This site on a bacterial ASCH domain-containing protein poses a problem of mixed chemistry. Lysines and arginines lie beside exposed leucines, prolines and aspartates, so an antibody Fv must cover greasy surface while accommodating charges of both signs. Every structure and binding outcome here is computed, not measured.

Target sequence: MEHKMKLLPEPFELIKTRKKVIEVRLNDEKRQKIKIGDTIVFSKLPDLNEKLRVKVVGLLHYETFEQLYRDIPFKYFGREGKTLEWMLESTYKIYTREQERKYGVLGIRIELLE

Starting Fv: VH: QVQLQESGPGLVKPSETLSLTCTVSGGSGDRTLYSWGWIRQPPGKGLEWIGSIDEDGKTNYNPSLKSRVTISVDTSKNQFSLKMNSMTAADTAVYYCAREPGGDSSSELLYILGLFDYWGQGTLVTVSS VL: QSALTQPPSVSGAPGQRVAISCTGSSARFGGHMSVHWYQQLPRTAPKLLIYGGDLRASGVPDRFSGSQSGTSASLVITGLQPEDEADYFCQSFDSSLGALVFGTGTKVTVL

Predicted starting complex, target first:
């Protein structure tokens, strides 16, 4: 199955250069449909012209972003050297704590396709 | 490069319905990834969001206008439309259509909500008897 | 409608720095909501400059920069040029209204 998702420019480039191998999202209704072996097509914001295709090779479920960030080395997100405080601050610019409580968190382990 | 073009009457009588169409052409992206918005600007004044629609037909309207606005999409013609009932002189404005690359509400909505990356030229609509 | 507050005008000589503030109501639009900025040249449609508070749209010179904190955002133009003379609008989502709202607009004049 193929899923379509959008990325801000920096995370997009991190995946393109293989520095980022885990994408982190809320485990909302759309993400709950993702299965291991599926394909994701990422489109680069804002014009959505540049694309990357990846294979889903793992799914990691957590209740909070903090649990995920304490469990996984930051290099897997392309964020080696960042502090936990930096990671959480950056995350909550995108998501609310209310959304986190409602949906929980999904780590999507990906492998870049050609 | 994507292009948006508004079309419709430039003059509307008071109490009548405005009907505008935006035709989308060009661009290489998957149009199902986008929402489409209507924004207006009274002469010499600021911008007001009217509403948006995605390719599935889901709408969001400015609550102040919701009772008299309908936005629809025709994907087979690459068009989306605005109807606004009960026009008054206060509705005289330039009407713009615009493309909104925003994501779904659960993952990208708050960060890129209301992002309008390409706009039409605008069309002046005058409400006069 | 509730609008984001901007100064009506700012001015500067060529090469100077100008800053445009954008202030929300007491609503918490800057917490997890982003501010977008548009340039409107005379008698033209708005053009996206900055999205997500600090990201430049394609083709926008790096003399344009944005920031946001709390209920406030700022657009800064350094190295001001004659072609920068335009109206500038901020825009965000107002959760208390449930609506997208634009700022009151700022006219930048190049002296």
């Amino acid at each position: 199955m193929e899923h379509k998702m959008k990325l801000l420019p920096e995370p997009f480039e991190l995946i393109k250069t293989r520095k980022k191998v885990i994408e982190v999202r809320l485990n909302d209704e759309k993400r709950q449909k993702i299965k291991i072996g599926d394909t994701i097509v990422f489109s680069k914001l804002p014009d959505l012209n540049e694309k990357l295709r990846v294979k889903v090779v793992g799914l990691l479920h957590y209740e909070t972003f903090e649990q995920l960030y304490r469990d996984i080395p930051f290099k897997y997100f392309g964020r080696e050297g960042k502090t936990l405080e930096w990671m959480l601050e950056s995350t909550y610019k995108i998501y609310t704590r209310e959304q986190e409580r409602k949906y929980g968190v999904l780590g999507i382990r990906i492998e870049l396709l050609e | 490069q994507v292009q948006l073009q508004e079309s419709g009457p430039g003059l509307v009588k008071p109490s009548e319905t405005l009907s505008l169409t935006c035709t989308v052409s060009g661009g290489s992206g998957d149009r199902t990834l986008y929402s489409w918005g209507w924004i207006r600007q009274p002469p010499g004044k600021g911008l007001e969001w009217i509403g948006s629609i995605d390719e599935d037909g889901k709408t969001n309207y400015n609550p102040s206008l919701k009772s008299r606005v309908t936005i629809s999409v025709d994907t087979s013609k690459n068009q989306f439309s605005l109807k606004m009932n009960s026009m008054t002189a206060a509705d005289t404005a330039v009407y713009y259509c615009a493309r909104e690359p925003g994501g779904d509400s659960s993952s990208e909505l708050l960060y890129i909500l209301g992002l309008f990356d390409y706009w039409g030229q605008g069309t002046l609509v005058t409400v006069s008897s | 409608q509730s609008a984001l507050t901007q100064p009506p005008s700012v001015s500067g000589a060529p090469g100077q720095r100008v800053a445009i503030s954008c202030t929300g109501s007491s609503a918490r639009f800057g917490g997890h909501m982003s501010v977008h900025w548009y340039q409107q040249l005379p008698r033209t449609a708005p053009k996206l400059l900055i999205y997500g508070g600090d990201l430049r749209a394609s083709g926008v010179p790096d003399r344009f920069s944005g920031s946001q904190s709390g209920t406030s955002a700022s657009l800064v133009i350094t190295g001001l040029q004659p072609e920068d003379e335009a109206d500038y609008f901020c825009q965000s989502f107002d959760s208390s209204l449930g609506a997208l709202v634009f700022g009151t607009g700022t006219k930048v004049t190049v002296l």

Binder residues are marked HC (heavy chain) or LC (light chain), and unmarked residues belong to the target. Numbering is sequential along each chain.

## Variant 1

Q: HC Asp30 in CDR-H1 pairs with Lys4, neighboring HC Tyr34 touches Leu48 and the Asp47 backbone, and HC Asp104 in CDR-H3 pairs with Lys30. What is expected with glutamate, serine and phenylalanine in their respective places?

A: Binding is likely comparable, and the starting design remains the running best. The glutamate keeps its salt bridge, but the other two largely disengage. New bonds from HC Arg99 and HC Glu108 may compensate.

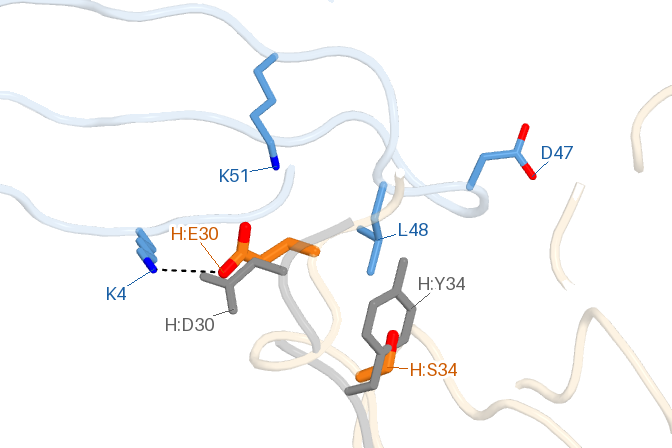
Glutamate at HC 30 and serine at HC 34 near Lys4, Asp47 and Leu48, with old side chains gray, new ones orange and target residues blue. These views use one predicted model apiece and draw its polar contacts as dashes; a bond that most other predictions lack is treated as absent in the text.

## Variant 2

Q: Should we expect improvement from histidine in place of HC Arg99 (CDR-H3), which grazes Asp47, and isoleucine in place of LC Leu55 (CDR-L2), which grazes Leu8?

A: No, expect a steep decline. The complex cannot be modelled with confidence, and such faint original contacts do not explain why.

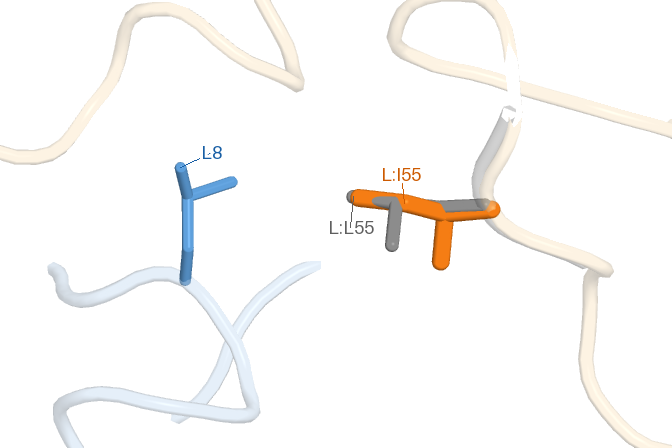
Isoleucine at LC 55 near Leu8, overlaid on the earlier pose.

## Variant 3

Q: HC Leu33 (CDR-H1) lies against Lys4, Lys6 and Leu48, while HC Gly103 (CDR-H3) skims Lys6. How does predicted affinity change with phenylalanine and glutamate, respectively?

A: It falls. The ring misses Leu48, the glutamate finds no salt bridge, and HC Pro101 loses its hold on the Lys6 backbone and Pro46. Added bulk may displace CDR-H3.

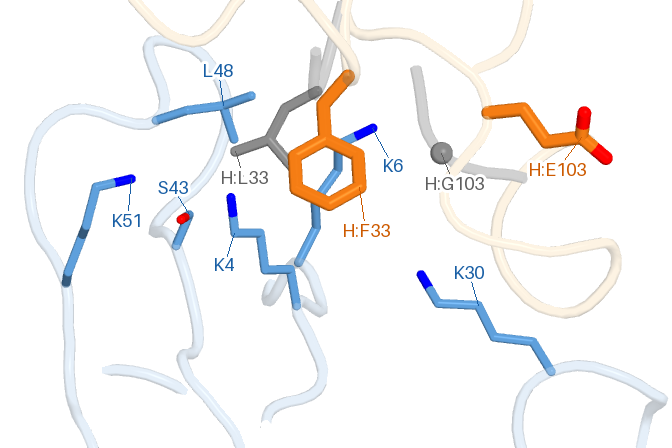
Phenylalanine at HC 33 and glutamate at HC 103, with Lys4, Lys6 and Leu48.

## Variant 4

Q: Take aspartate in place of HC Ser28 (CDR-H1), which grazes Asn49. In CDR-H3, add alanines in place of HC Ser106, hydrogen-bonded to Arg31, and HC Asp117, which brushes Pro46 and Asp47. What is the expected outcome?

A: Binding is likely much improved, and this becomes the running best. HC Asp28 forms a salt bridge with Lys51, though the Arg31 hydrogen bond goes. Removing an acid near Asp47 may also relieve repulsion, but the three contributions cannot be separated.

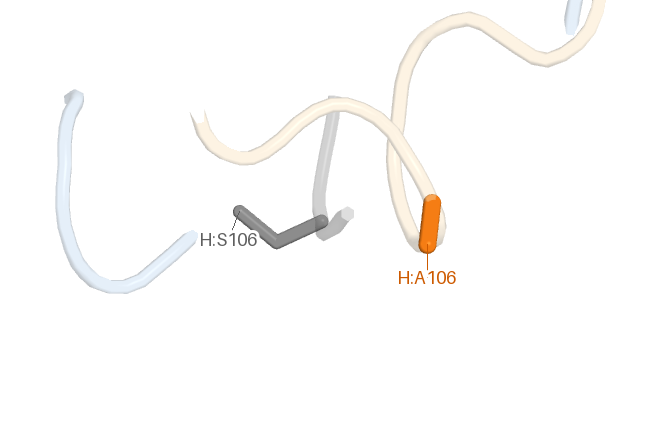
Alanine at HC 106, with the old binder overlaid on the new pose and no target residue close enough to draw.

## Variant 5

Q: HC Asp30 pairs with Lys4, HC Tyr34 covers Leu48, and HC Asp104 rests against Lys30. Should methionine, tryptophan and glycine in their respective places help?

A: No, a large decline is predicted, with no reliable binding geometry. Removing two acids from a lysine-rich surface is a plausible cause.

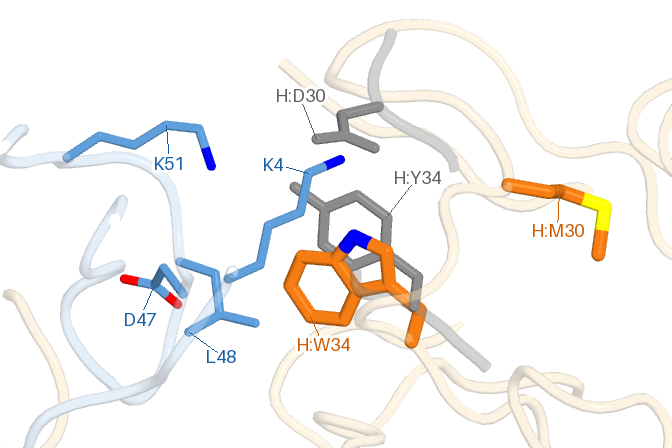
Tryptophan at HC 34 and methionine at HC 30, with Lys4, Asp47 and Leu48.

## Variant 6

Q: HC Arg99 bonds to the Asp47 backbone, HC Tyr118 (CDR-H3) touches Asp47 and bonds to Asn49, and framework LC Tyr51 covers Pro46. What happens to predicted affinity with glutamate in place of the arginine and phenylalanine in place of both tyrosines?

A: It drops. LC Phe51 adds Pro9 and Leu45, but both hydrogen bonds disappear. This acidic loop probably prefers hydrogen-bond donors to another carboxylate.

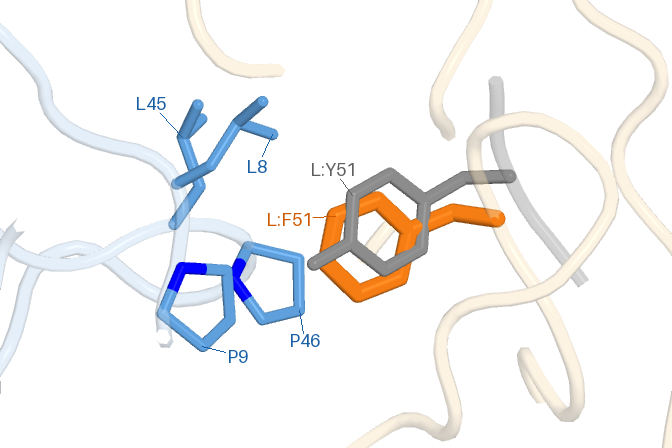
Phenylalanine at LC 51 beside Leu8, Pro9, Leu45 and Pro46.

## Variant 7

Q: How should binding compare with isoleucine in place of HC Asp30, glutamine in place of HC Pro101, and tryptophan in place of LC Tyr51? The originals contact, in turn, Lys4; Lys6, Leu45 and Leu48; and Pro46.

A: It is likely severely impaired. The tryptophan spreads further and the glutamine bonds to the Pro46 backbone, but this apparently cannot repay the lost salt bridge and proline packing.

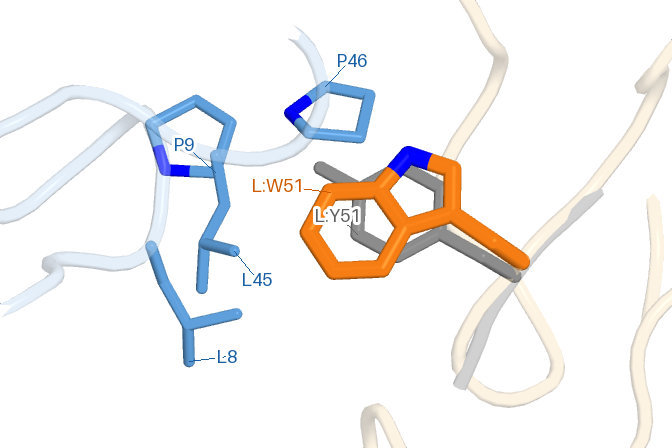
Tryptophan at LC 51 beside Leu8, Pro9, Leu45 and Pro46.

## Variant 8

Q: Should we expect a gain from serine in place of HC Gly102 (CDR-H3), whose backbone bonds to Lys6, and arginine in place of LC His32 (CDR-L1), which lies against Lys93?

A: Yes, improvement is expected, and both mutations join the running best. The serine adds another hydrogen bond to Lys6, the longer arginine also reaches Thr96, and HC Leu109 settles onto Tyr95. These gains seem to outweigh lost Lys4 contacts and HC Asp104 approaching the like-charged Asp28.

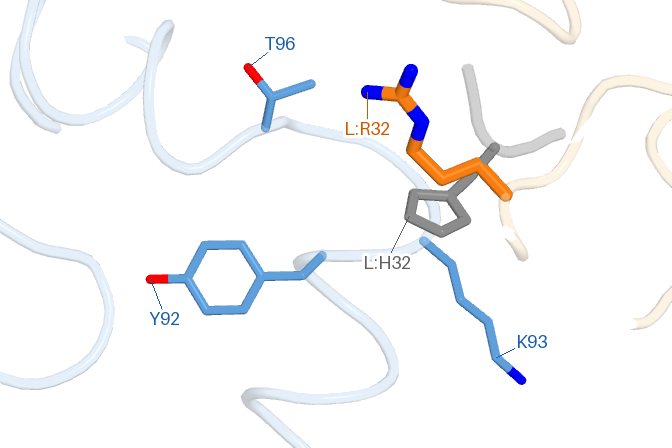
Arginine at LC 32 beside Tyr92, Lys93 and Thr96.

## Variant 9

Q: Within CDR-H3, how does predicted affinity respond to glycine in place of HC Ser105, which has no stable contact, and phenylalanine in place of HC Leu115, which touches Pro46?

A: It falls. The ring still meets Pro46, but the added Lys6 hydrogen bond and the salt bridge from HC Asp104 to Arg31 vanish, suggesting a shifted loop.

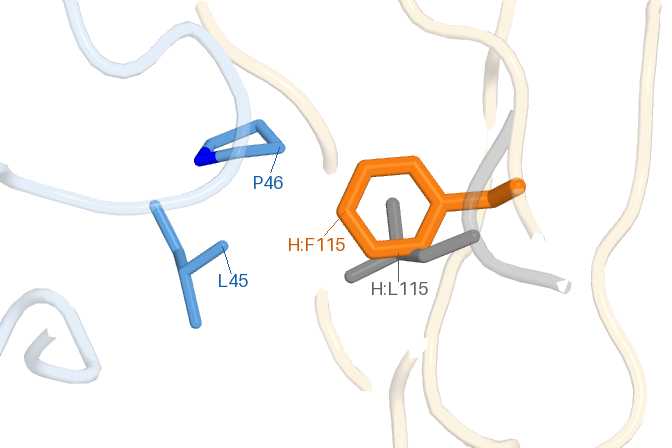
Phenylalanine at HC 115 near Leu45 and Pro46.

## Variant 10

Q: What is expected from phenylalanine in place of HC Leu115, again at Pro46, with arginine in place of LC Ala99, an unengaged CDR-L3 residue?

A: Binding is likely impaired. The arginine finds no partner, and the same two bonds break. The repetition implicates the bulkier ring, although it is never tested alone.

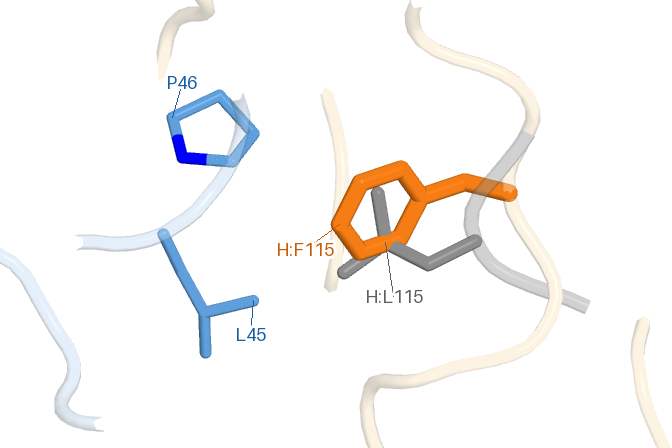
Phenylalanine at HC 115 with Leu45 and Pro46.

## Variant 11

Q: In CDR-H3, HC Ala106 rests on Asp28 and HC Leu109 on Tyr95. Would glycine and serine, respectively, improve the binder?

A: No, expect a decline. Both contacts go, and HC Tyr111 leaves Leu45 and Ile94. The smaller side chains probably leave nonpolar surface uncovered.

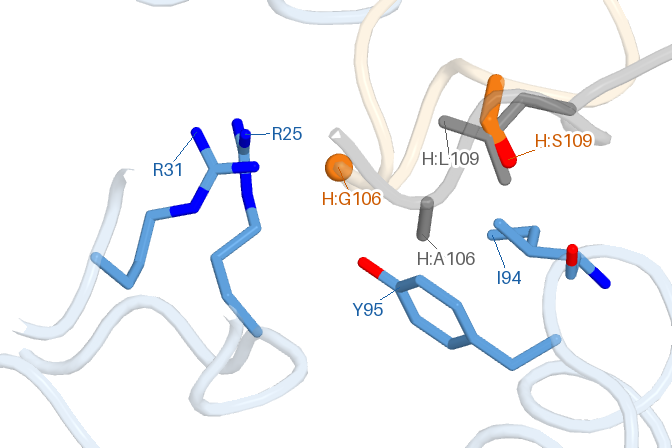
Glycine at HC 106 and serine at HC 109 near Arg31, Ile94 and Tyr95, with the old binder overlaid on the new pose.

## Variant 12

Q: Consider phenylalanine in place of HC Tyr34, which covers Leu48, glycine in place of HC Ser107 (CDR-H3), and serine in place of LC Gly53 (CDR-L2). The last two positions lack steady contacts. Where does predicted affinity go?

A: It falls sharply. Leu48 stays covered and the glycine bonds to Asp28, but the added Lys6 bond and Arg31 bridge are lost. Contacts alone hardly explain so large a drop.

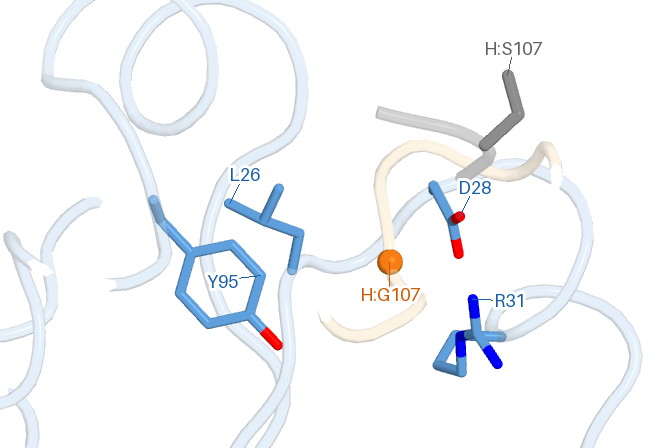
Glycine at HC 107 near Asp28, Arg31 and Tyr95, with the old binder overlaid on the new pose.

## Variant 13

Q: What should follow from tryptophan in place of HC Tyr34, on Leu48, and glutamate in place of HC Asp104, which pairs with Arg31 near Asp28?

A: Binding is likely impaired, even though the glutamate bridges Lys6, Lys30 and Arg31 and the tryptophan adds Asp47. Exposed salt bridges may be worth less than the lost Tyr95 packing and HC Arg99 hydrogen bond.

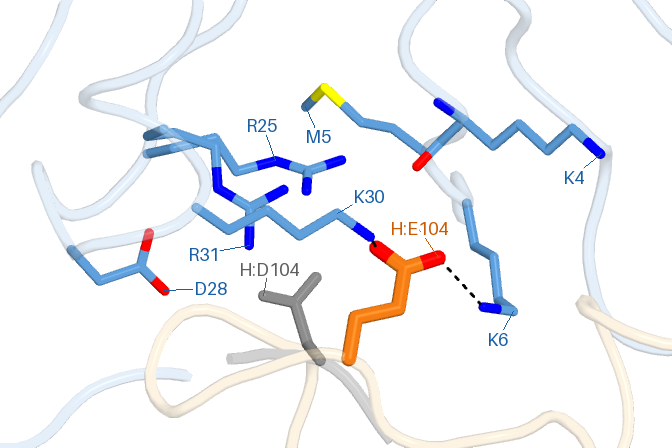
Glutamate at HC 104 among Lys6, Asp28, Lys30 and Arg31.

## Variant 14

Q: HC Gly29 (CDR-H1) and HC Ser105 have no steady partners, and HC Glu108 (CDR-H3) grazes Gln99. Should serine, glycine and tyrosine in their respective places help?

A: No meaningful change is expected, so the running best stands. The tyrosine nestles among Lys6, Leu7, Leu8, Arg25 and Ile94, but HC Leu109 leaves Tyr95 and HC Tyr111 leaves Leu45, perhaps an even trade.

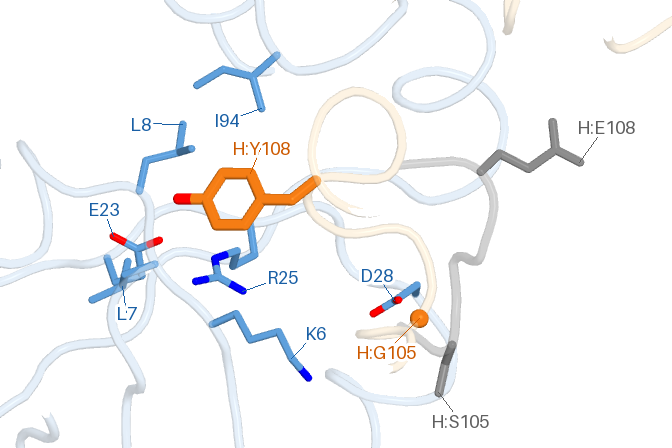
Tyrosine at HC 108 and glycine at HC 105 near Lys6, Leu8, Arg25 and Ile94, with the old binder overlaid on the new pose.

## Variant 15

Q: How does predicted affinity move with threonine in place of the unengaged HC Ser105 and valine in place of HC Ile112 (CDR-H3), which skims Lys6 and Leu45?

A: It drops steeply. The valine meets Leu45, but HC Leu109 loses Tyr95, HC Tyr111 loses Leu45, and LC Arg32 loses Lys93. Even conservative mutations may reshape this loop.

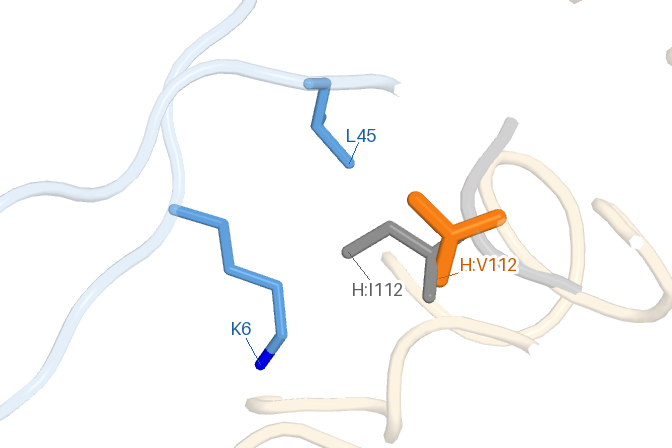
Valine at HC 112 near Lys6 and Leu45.

## Variant 16

Q: What is expected from tyrosine in place of HC Glu108, which grazes Gln99, alanine in place of HC Leu110 (CDR-H3), and serine in place of LC Gly98 (CDR-L3), neither of which holds the target?

A: Binding is likely impaired. The tyrosine packs widely, again as HC Leu109 and HC Tyr111 lose contacts. Since variant 14 tolerates it, the accompanying mutations may be responsible.

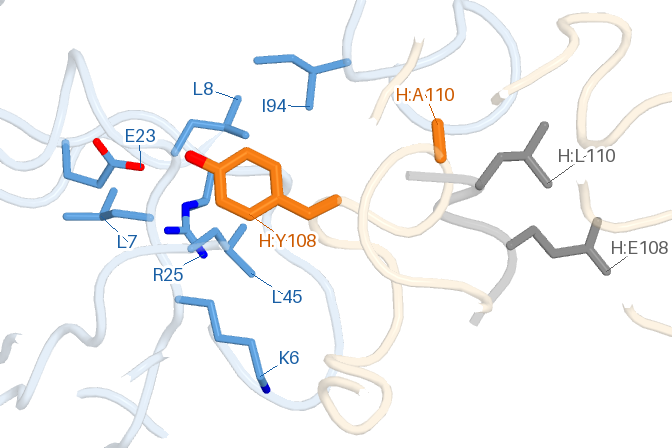
Tyrosine at HC 108 and alanine at HC 110, with Lys6, Leu8, Arg25 and Ile94 and the old binder overlaid on the new pose.

## Variant 17

Q: Should we expect improvement from arginine in place of HC Tyr34, on Leu48, with asparagines in place of the unengaged HC Ser105 and of LC Ser58 (CDR-L2), which bonds to Asp47?

A: No, expect a decline. The arginine bonds to the Leu48 backbone and LC Asn58 keeps Asp47. However, HC Asp30 swaps Lys4 for Lys51 and the added Lys6 bond breaks, suggesting that the binder shifts.

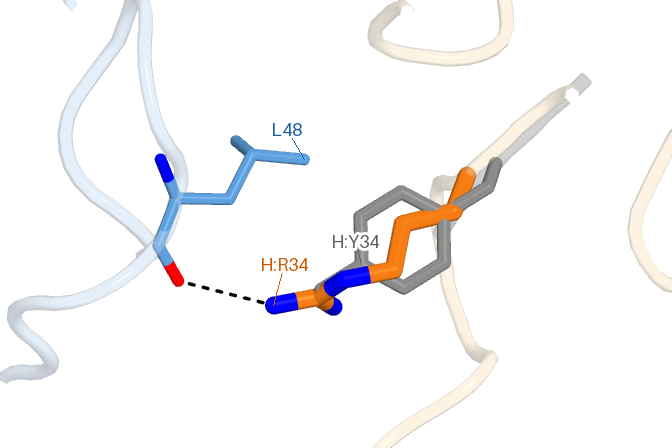
Arginine at HC 34 beside Leu48.

## What the target wants

The best design overall is variant 8, which also carries the mutations of variant 4. Its interface is confidently modelled, and it is predicted to bind far better than the starting Fv.

Final Fv: VH: QVQLQESGPGLVKPSETLSLTCTVSGGDGDRTLYSWGWIRQPPGKGLEWIGSIDEDGKTNYNPSLKSRVTISVDTSKNQFSLKMNSMTAADTAVYYCAREPSGDSASELLYILGLFAYWGQGTLVTVSS VL: QSALTQPPSVSGAPGQRVAISCTGSSARFGGRMSVHWYQQLPRTAPKLLIYGGDLRASGVPDRFSGSQSGTSASLVITGLQPEDEADYFCQSFDSSLGALVFGTGTKVTVL

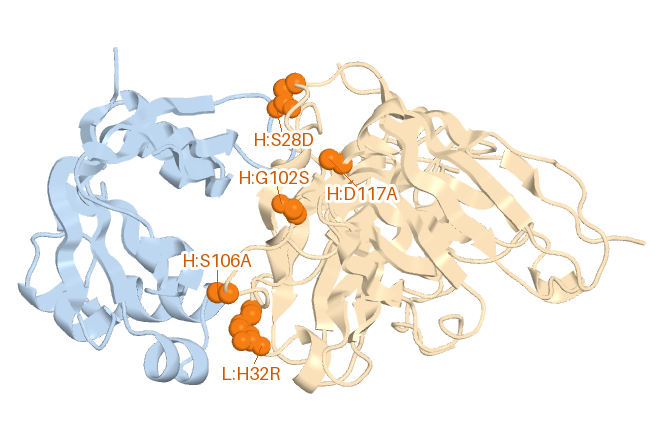
The final complex, with the target pale blue, the binder pale orange and the mutated side chains as orange spheres.

The predictions favor acids at HC 28 and HC 30, facing Lys51 and Lys4, and a small hydrogen-bonding residue at HC 102 for Lys6. Around Asp47 and Asn49, they favor the donors HC Arg99, HC Tyr118 and LC Ser58, with neutral alanine at HC 117.

Packing comes from HC Tyr34 and HC Pro101 at Leu48, HC Leu115 and LC Tyr51 at Pro46, HC Tyr111 across Leu8, Leu45 and Ile94, and HC Leu109 at Tyr95. The long side chains of LC Arg32 and LC Met33 lie along Lys93.

Because mutations arrive in groups, individual assignments remain inferences. The predictions nonetheless argue against removing the charge at HC 30, replacing HC Arg99, enlarging HC 115, or shrinking HC 106 and HC 109 together. They also discourage adding contacts at the cost of those CDR-H3 already makes.